# Minibinder edits against the hydrogenase chaperone HybE

The target was the [NiFe]-hydrogenase assembly chaperone HybE from a Rhodocyclales bacterium.

Target sequence: MAVRIFAQDPSPQVEQAFRRIEAERMAGLPFCNAALRVEAVGFSLHDDQWLGALVTPWTLNLLLLPARAETWIGAPEGRRLMIAYPAGEFAFLGGEEEEIGEYLACPLFAAMAQFDDQQTARLTAHASLIALLQGSAVPAHDPGKVESPSRRRLFVPGS

Starting binder sequence: QSRIRRIVEELIAEAKEAIKEVEEELERGGDDDDDEEFFKAEALVYYRANRRLFIAMLDILRNQ

In silico complex, binder last:
């Protein structure tokens, strides 16, 4: 798998990749929401990685892309990494696309039918990023503090 | 704002229902297929994490 390092916001390349996927595999399918289009939302650097959300007609994902080679821990395609954020631990799946190389994706919504327009989907995607990084104001079982996002942990089923 | 909150409330309900369905399937068990049990356990990880995130989103939207 090829790793591409992004010195700048990778949104244009992410959108190019997923617009290609839409055109090649998804266009016309009944579960695609015709009111929506591919849009990258809120990409910014966190722990030397590009974190953002991706709105598509068929899903909403959180995405991680490489900002530095020495800090990138990818997952082979079809494997998962558990990554801790203030909102909890989230499973990210490894992927690769020609335009962006290796990336990690955490699906949040399996269907997008509840969105009537792009702005609502965009604002919801942005709110999910804020929530991921802030977490709950009071942790349910921890008397301490909301923890900052920690390093990714490779999830390997079994041993 | 209130429309987004409603969408998030629906997502919480959907995640709760998905968790319930997978938990019930795991309780019935009885299949020797370890891959199937593994995929169900992975699905629970996703649904539970997503529900936590959606609850945090709702808290943010209510405190504006």
């Amino acid at each position: 798998m090829a790793v591409r390092i992004f010195a700048q916001d990778p949104s244009p390349q992410v959108e190019q990749a997923f617009r290609r996927i839409e055109a090649e595999r998804m266009a016309g399918l009944p579960f695609c929401n015709a009111a929506l289009r591919v849009e990258a939302v809120g990409f910014s650097l966190h722990d030397d990685q590009w974190l953002g959300a991706l709105v598509t007609p068929w899903t909403l994902n959180l995405l991680l892309l490489p900002a530095r080679a020495e800090t990138w821990i990818g997952a082979p395609e079809g494997r998962r990494l558990m990554i801790a954020y203030p909102a909890g631990e989230f499973a990210f799946l490894g992927g690769e696309e020609e335009e962006i190389g290796e990336y990690l994706a955490c699906p949040l919504f399996a269907a997008m039918a509840q969105f009537d327009d792009q702005q609502t989907a965009r604002l919801t995607a942005h709110a999910s990023l804020i929530a991921l990084l802030q977490g709950s104001a009071v942790p349910a079982h921890d008397p301490g503090k909301v923890e900052s996002p920690s390093r990714r942990r490779l999830f390997v089923p079994g041993s | 704002q209130s429309r987004i909150r409603r969408i998030v409330e629906e997502l919480i309900a959907e995640a709760k229902e998905a968790i319930k369905e997978v938990e019930e399937e795991l309780e019935r068990g009885g299949d020797d297929d370890d891959d199937e049990e593994f995929f169900k356990a992975e699905a629970l990880v996703y649904y539970r994490a997503n529900r936590r995130l959606f609850i945090a989103m709702l808290d943010i939207l209510r405190n504006q």

Nothing was measured experimentally; all structures and outcomes below are computational predictions.

## N to L at position 50

The mutant with N to L at position 50, in binder helix 2, was predicted to keep the binding strength of the starting design. N50 had hydrogen-bonded to the backbone of target P107 and L108. Leucine lost those bonds but still lay against L108, so nonpolar contact may have compensated. The edit was not kept.

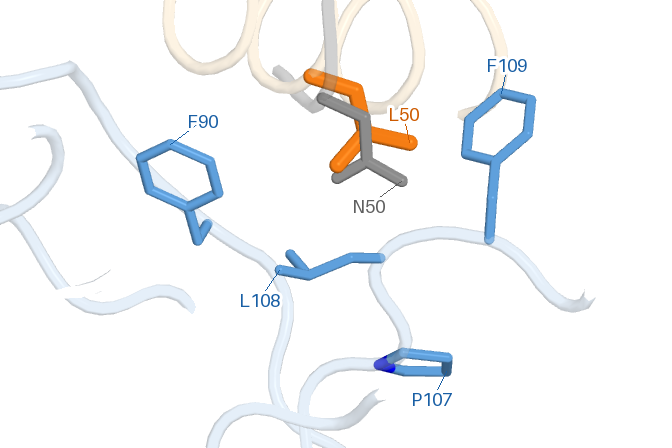
N to L at position 50 beside target F90, P107, L108 and F109, with the old side chain gray, the new one orange and target residues blue. The close-ups each come from a single predicted structure, whose polar contacts are dashed; some don't hold up in repeat predictions, and the text doesn't count them.

## F to Y at position 38

With F to Y at position 38, in helix 2, expected binding was on par with the current lead, still the starting design. F38 had rested on target loop residue F155, whereas tyrosine found no stable partner, suggesting that this contact mattered little. F38 stayed.

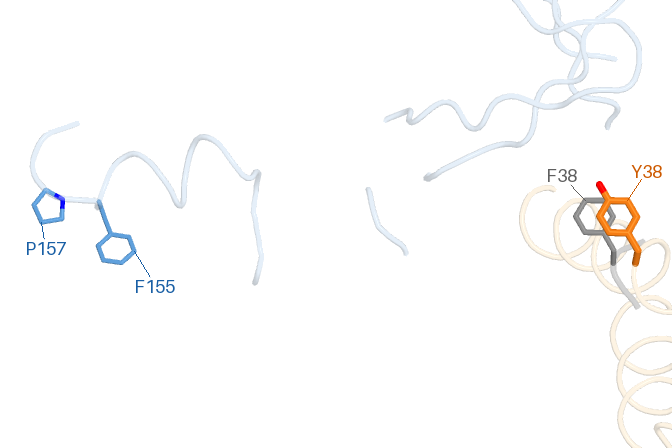
F to Y at position 38, with target F155 and P157.

## V to F at position 45

For V to F at position 45, in helix 2, the binding outlook was likely positive. Both side chains touched M82 on a target strand, but the larger ring plausibly covered it better. Binder Y46 also gained a hydrogen bond to the target P107 backbone, while binder N50 lost its bond to L108. This mutant became the current lead.

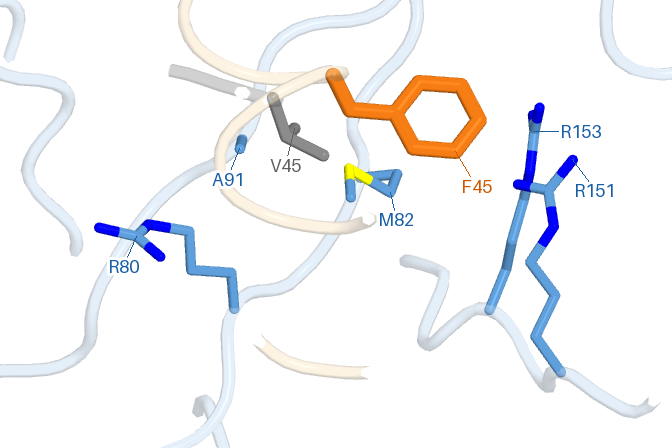
V to F at position 45, with target R80, M82 and A91.

## I to V at position 60

I to V at position 60, near the end of helix 2, was predicted to favor binding. Valine kept the contacts with I130 and A131 on a target helix, and binder A41 newly met target P157. The smaller side chain may have let the binder settle differently. The edit was carried forward alongside F45.

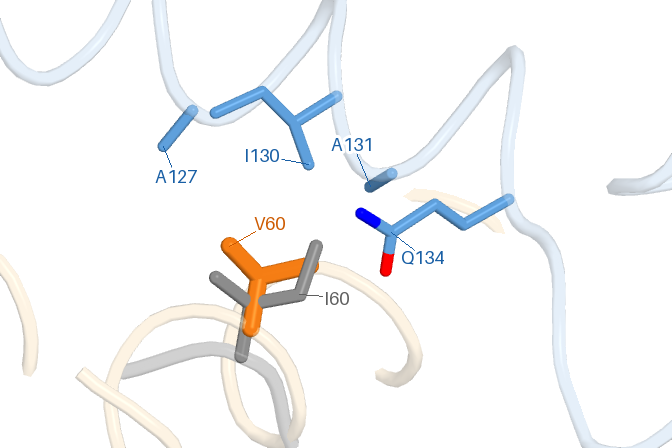
I to V at position 60, with target A127, I130, A131 and Q134.

## A to E at position 56

The modelled interaction lost a great deal of strength with A to E at position 56, in helix 2. Alanine had only grazed target A131; glutamate reached A131, G135 and S136, hydrogen-bonding to the last. Binder F38 and A41, meanwhile, left the target's F155/P157 loop. Accommodating glutamate may have disturbed this particular pose, and the edit was dropped.

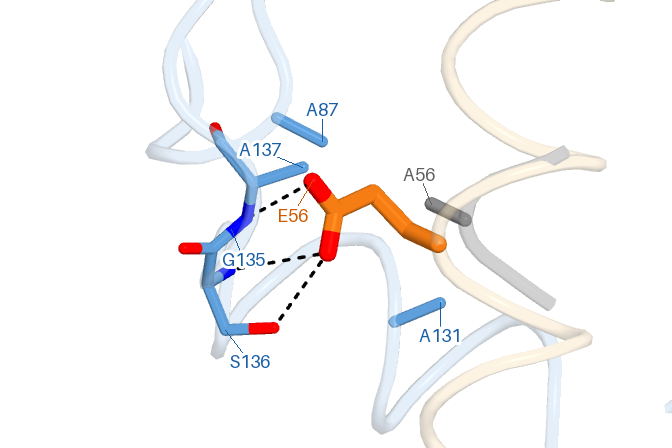
A to E at position 56, with target A131, G135 and S136.

## R to V at position 52

For R to V at position 52, in helix 2, binding was expected to be weaker than the current lead's. Arginine had hydrogen-bonded to the backbone of target E89, a bond that the short, nonpolar valine could not make, which probably explained the cost. Valine only brushed target A87, and binder F38 lost target F155. R52 was retained.

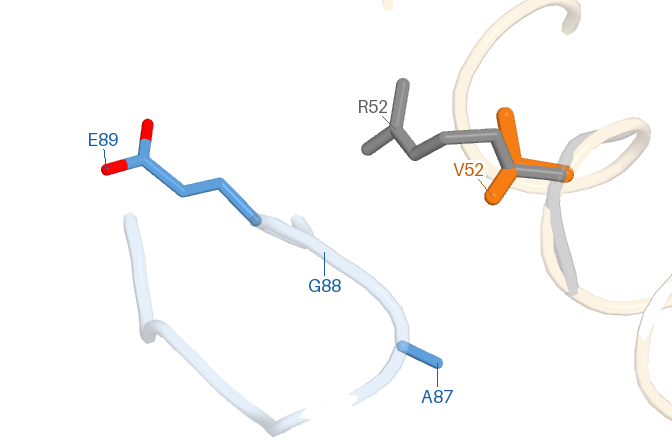
R to V at position 52, with target A87, G88 and E89.

## I to Q at position 4 and F to K at position 45

The binding outlook for I to Q at position 4, in helix 1, with F to K at position 45 was likely very negative. In the current lead, I4 lay on target L123 and T124, and F45 now spanned target M82, E89, F90, A91 and F155. Glutamine touched T120 instead, and lysine made no lasting contact. Either loss of hydrophobic packing could have been responsible; neither edit was kept.

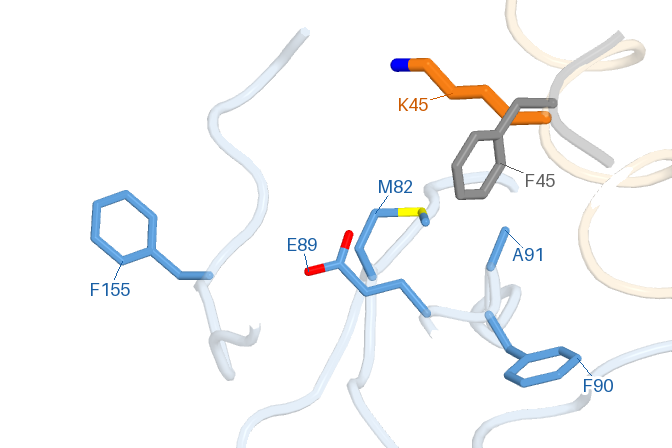
F to K at position 45, with target M82, E89, F90, A91 and F155.

## E to D at position 10

E to D at position 10, in helix 1, was predicted to be neutral for binding. Glutamate had scarcely reached target Q114, and the shorter aspartate held no contact, so there was apparently little to lose. The current lead stood.

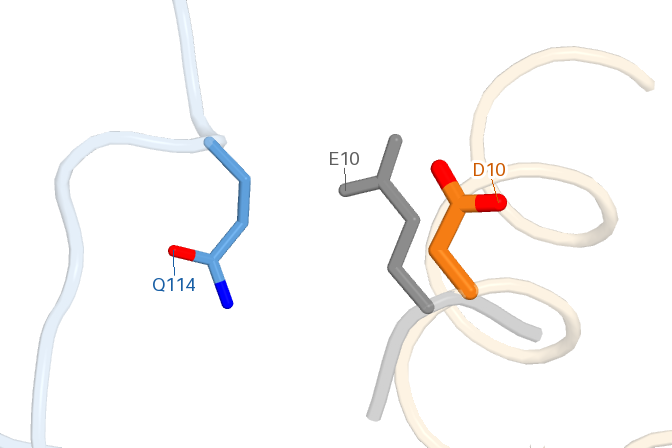
E to D at position 10, with target Q114.

## E to Y at position 42 and V to D at position 60

Combining E to Y at position 42 with V to D at position 60 sharply weakened the predicted interaction, and the binder could not be placed reliably. E42, in helix 2, had formed a salt bridge with target R80, which tyrosine cannot do. Aspartate would have brought a charge against nonpolar target I130 and A131. The effects could not be separated, and both edits were discarded.

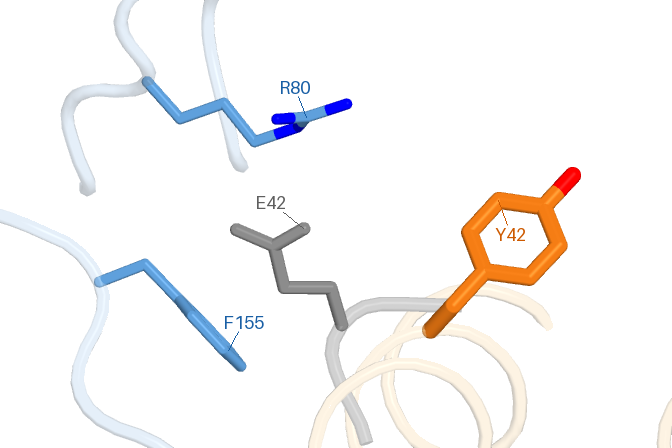
E to Y at position 42, overlaid on the earlier pose, with target R80 and F155.

## E to Q at position 42 and F to Y at position 54

With E to Q at position 42 and F to Y at position 54, expected binding matched the current lead's. Glutamine replaced the salt bridge to target R80 with a hydrogen bond. Tyrosine, in helix 2, kept F54's contact with target F109 and traded packing on L108 for a bond to its backbone. The charge at position 42 thus seemed dispensable in this pairing. Neither edit was adopted.

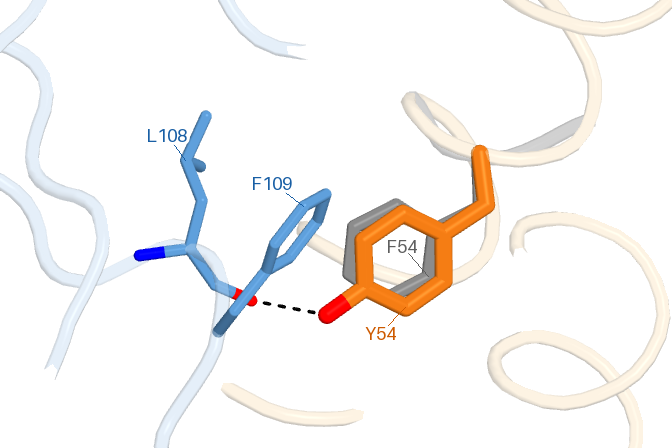
F to Y at position 54, with target L108 and F109.

## I to T at position 7 and E to I at position 42

For I to T at position 7, in helix 1, with E to I at position 42, the binding outlook was likely very poor, and no trustworthy pose emerged. I7 had nestled against target Q114 and F115, and threonine offered less nonpolar surface. Isoleucine at position 42 could not bond to target R80. Either could have contributed, and the current lead was unchanged.

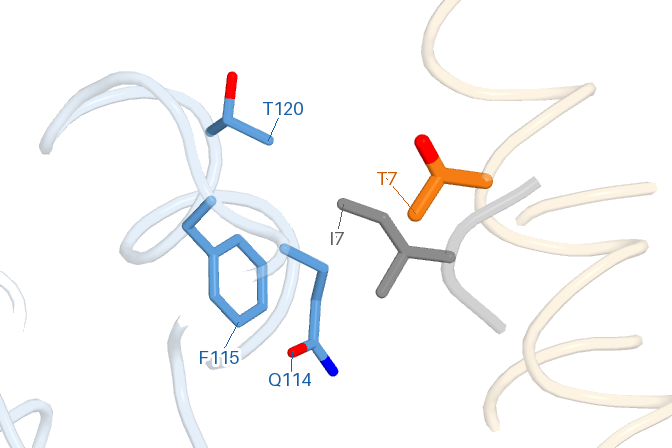
I to T at position 7, overlaid on the earlier pose, with target Q114, F115 and T120.

## A to S at position 49 and L to N at position 53

A to S at position 49 with L to N at position 53 was predicted to be highly unfavorable for binding, leaving the binder's placement uncertain. Both original helix 2 residues had touched target F90, and L53 also met L108, A131 and L132. Polar groups were probably costly to bury in this hydrophobic patch. The pair was rejected.

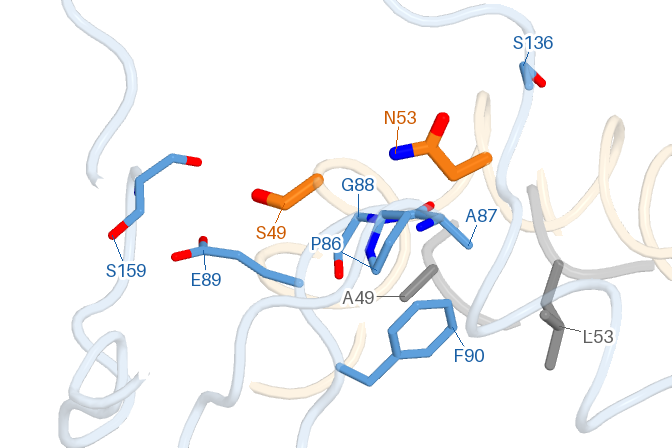
A to S at position 49 and L to N at position 53, overlaid on the earlier pose, with target A87, E89 and F90.

## F to I at position 38

The mutant with F to I at position 38 retained the current lead's modelled strength. Isoleucine gave up the ring's contacts with target F155 and P157, and binder A41 and F45 also lost touch with that loop. As with tyrosine here, the loop appeared to contribute little. The edit was not carried forward.

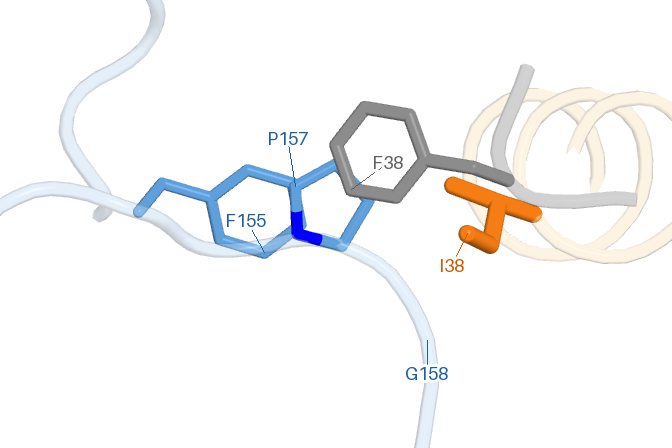
F to I at position 38, with target F155 and P157.

## I to N at position 7

For I to N at position 7, expected binding was far weaker than the current lead's. Asparagine only skimmed target Q114, F115 and T120, where isoleucine had packed against Q114 and F115. This lone edit pointed to a need for nonpolar bulk, consistent with the earlier threonine mutant. I7 stayed.

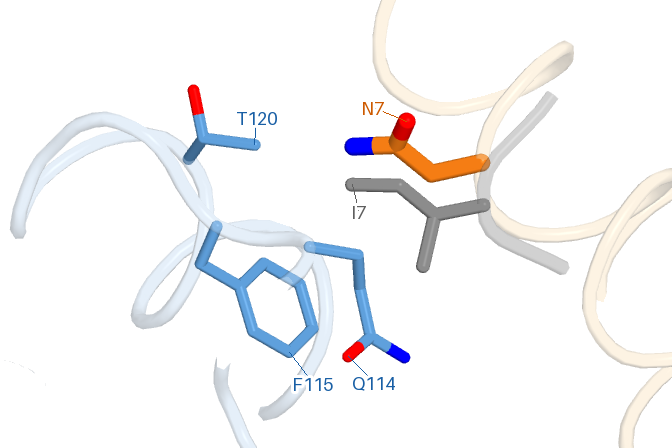
I to N at position 7, with target Q114, F115 and T120.

## I to M at position 7 and F to I at position 45

The binding outlook for I to M at position 7 with F to I at position 45 was likely strongly negative. Methionine preserved the contacts with target Q114 and F115, but isoleucine at position 45 reached only target M82, and binder I4 lost target T124. The missing ring was a plausible cause, though it was not isolated. Both edits were dropped.

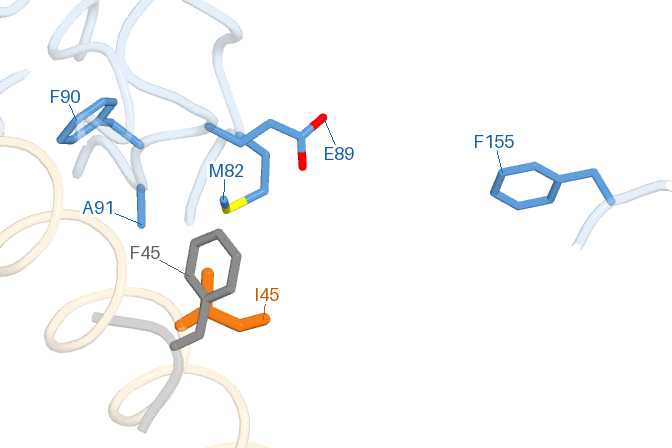
F to I at position 45, with target M82, E89, F90, A91 and F155.

## F to L at position 38 and L to A at position 61

F to L at position 38 with L to A at position 61 was predicted to be unfavorable for binding. L38 kept target P157 but lost F155, while A61, near the binder's C-terminus, lost leucine's contact with target A127. Position 38 had tolerated other edits, so suspicion fell on position 61, without a direct test. Neither edit was kept.

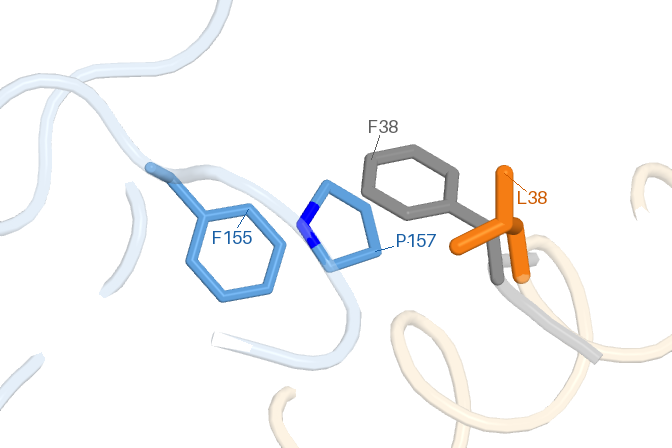
F to L at position 38, with target F155 and P157.

## F to Y at position 45 and F to L at position 54

With F to Y at position 45 and F to L at position 54, the computed interaction lost strength against the current lead. Y45 had no consistent target contact, perhaps because its hydroxyl fitted poorly, and L54 kept target F109 but not L108. Binder N50 lost its bond to the target P107 backbone, while binder E14 gained one to Q114. Both phenylalanines were retained.

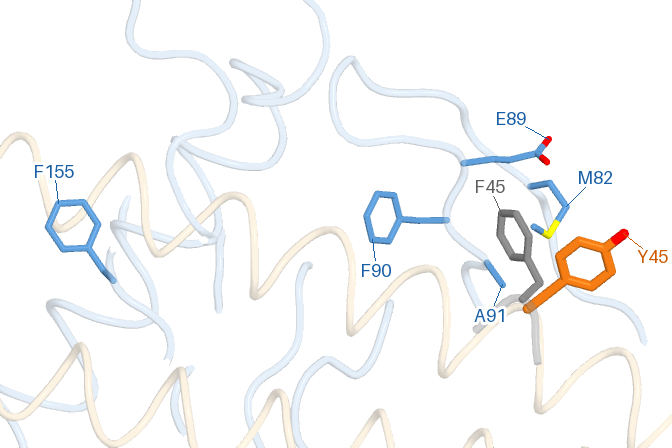
F to Y at position 45, with target M82, E89, F90, A91 and F155.

## E to R at position 10 and L to A at position 11

For E to R at position 10 with L to A at position 11, both in helix 1, binding was expected to be stronger than the current lead's. R10 had no regular target partner. A11 still touched target F109, which binder I7 now also reached, and binder A41 met target F155. Removing bulk may have let helix 1 approach F109, but neither edit was tested alone. This mutant became the current lead.

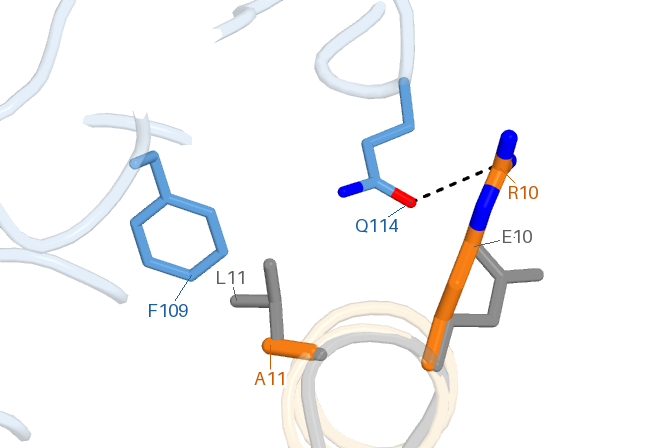
E to R at position 10 and L to A at position 11, with target F109 and Q114.

## R to N at position 28 and A to E at position 56

For R to N at position 28, in helix 1, with A to E at position 56, the binding outlook was likely neutral. Neither residue at position 28 engaged the target. The pose shifted, E56 lay against target G135, and binder F38 and A41 lost their loop contacts. The contacts did not explain why glutamate was tolerated this time, although both the parent design and the accompanying edit differed. The current lead stood.

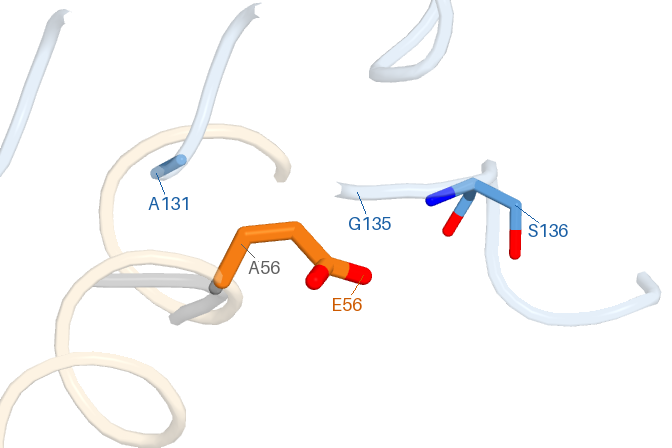
A to E at position 56, with target A131, G135 and S136.

## Final design

The best design carried E to R at position 10, L to A at position 11, V to F at position 45 and I to V at position 60. It was predicted to bind far better than the starting design, with a confidently modelled interface.

Final binder sequence: QSRIRRIVERAIAEAKEAIKEVEEELERGGDDDDDEEFFKAEALFYYRANRRLFIAMLDVLRNQ

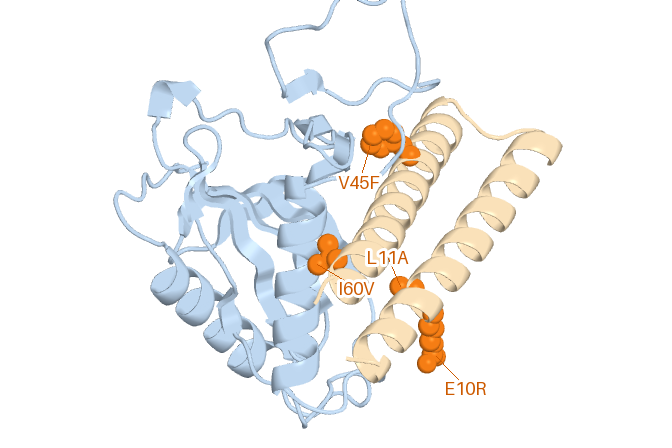
The final complex, with the target pale blue, the binder pale orange and side chains that differ from the start as orange spheres.

## What the predictions favor against HybE

The predictions favored a largely hydrophobic binder face. On helix 2, phenylalanine at position 45 suited the target surface around M82 and F90, with A49 and L53 beside F90 and an aromatic ring at position 54 over L108 and F109. Binder M57, V60 and L61 covered the target helix around A127 and A131, where valine outperformed isoleucine at position 60. On helix 1, I4 met target L123 and T124, and I7 met F109, Q114 and F115. Alanine at position 11 was favored together with R10.

Useful polar contacts appeared to be binder R52 bonding to the target E89 backbone, and glutamate or glutamine at position 42 bonding to target R80. Binder positions 38 and 50 tolerated the single edits tried, while glutamate at position 56 depended on context and brought no predicted gain. The clearest things to avoid were a small polar residue at position 7 and the loss of R52. Paired edits also argued against replacing F45, placing nonpolar or aromatic residues at position 42, or putting polar groups at positions 4, 49, 53 and 60.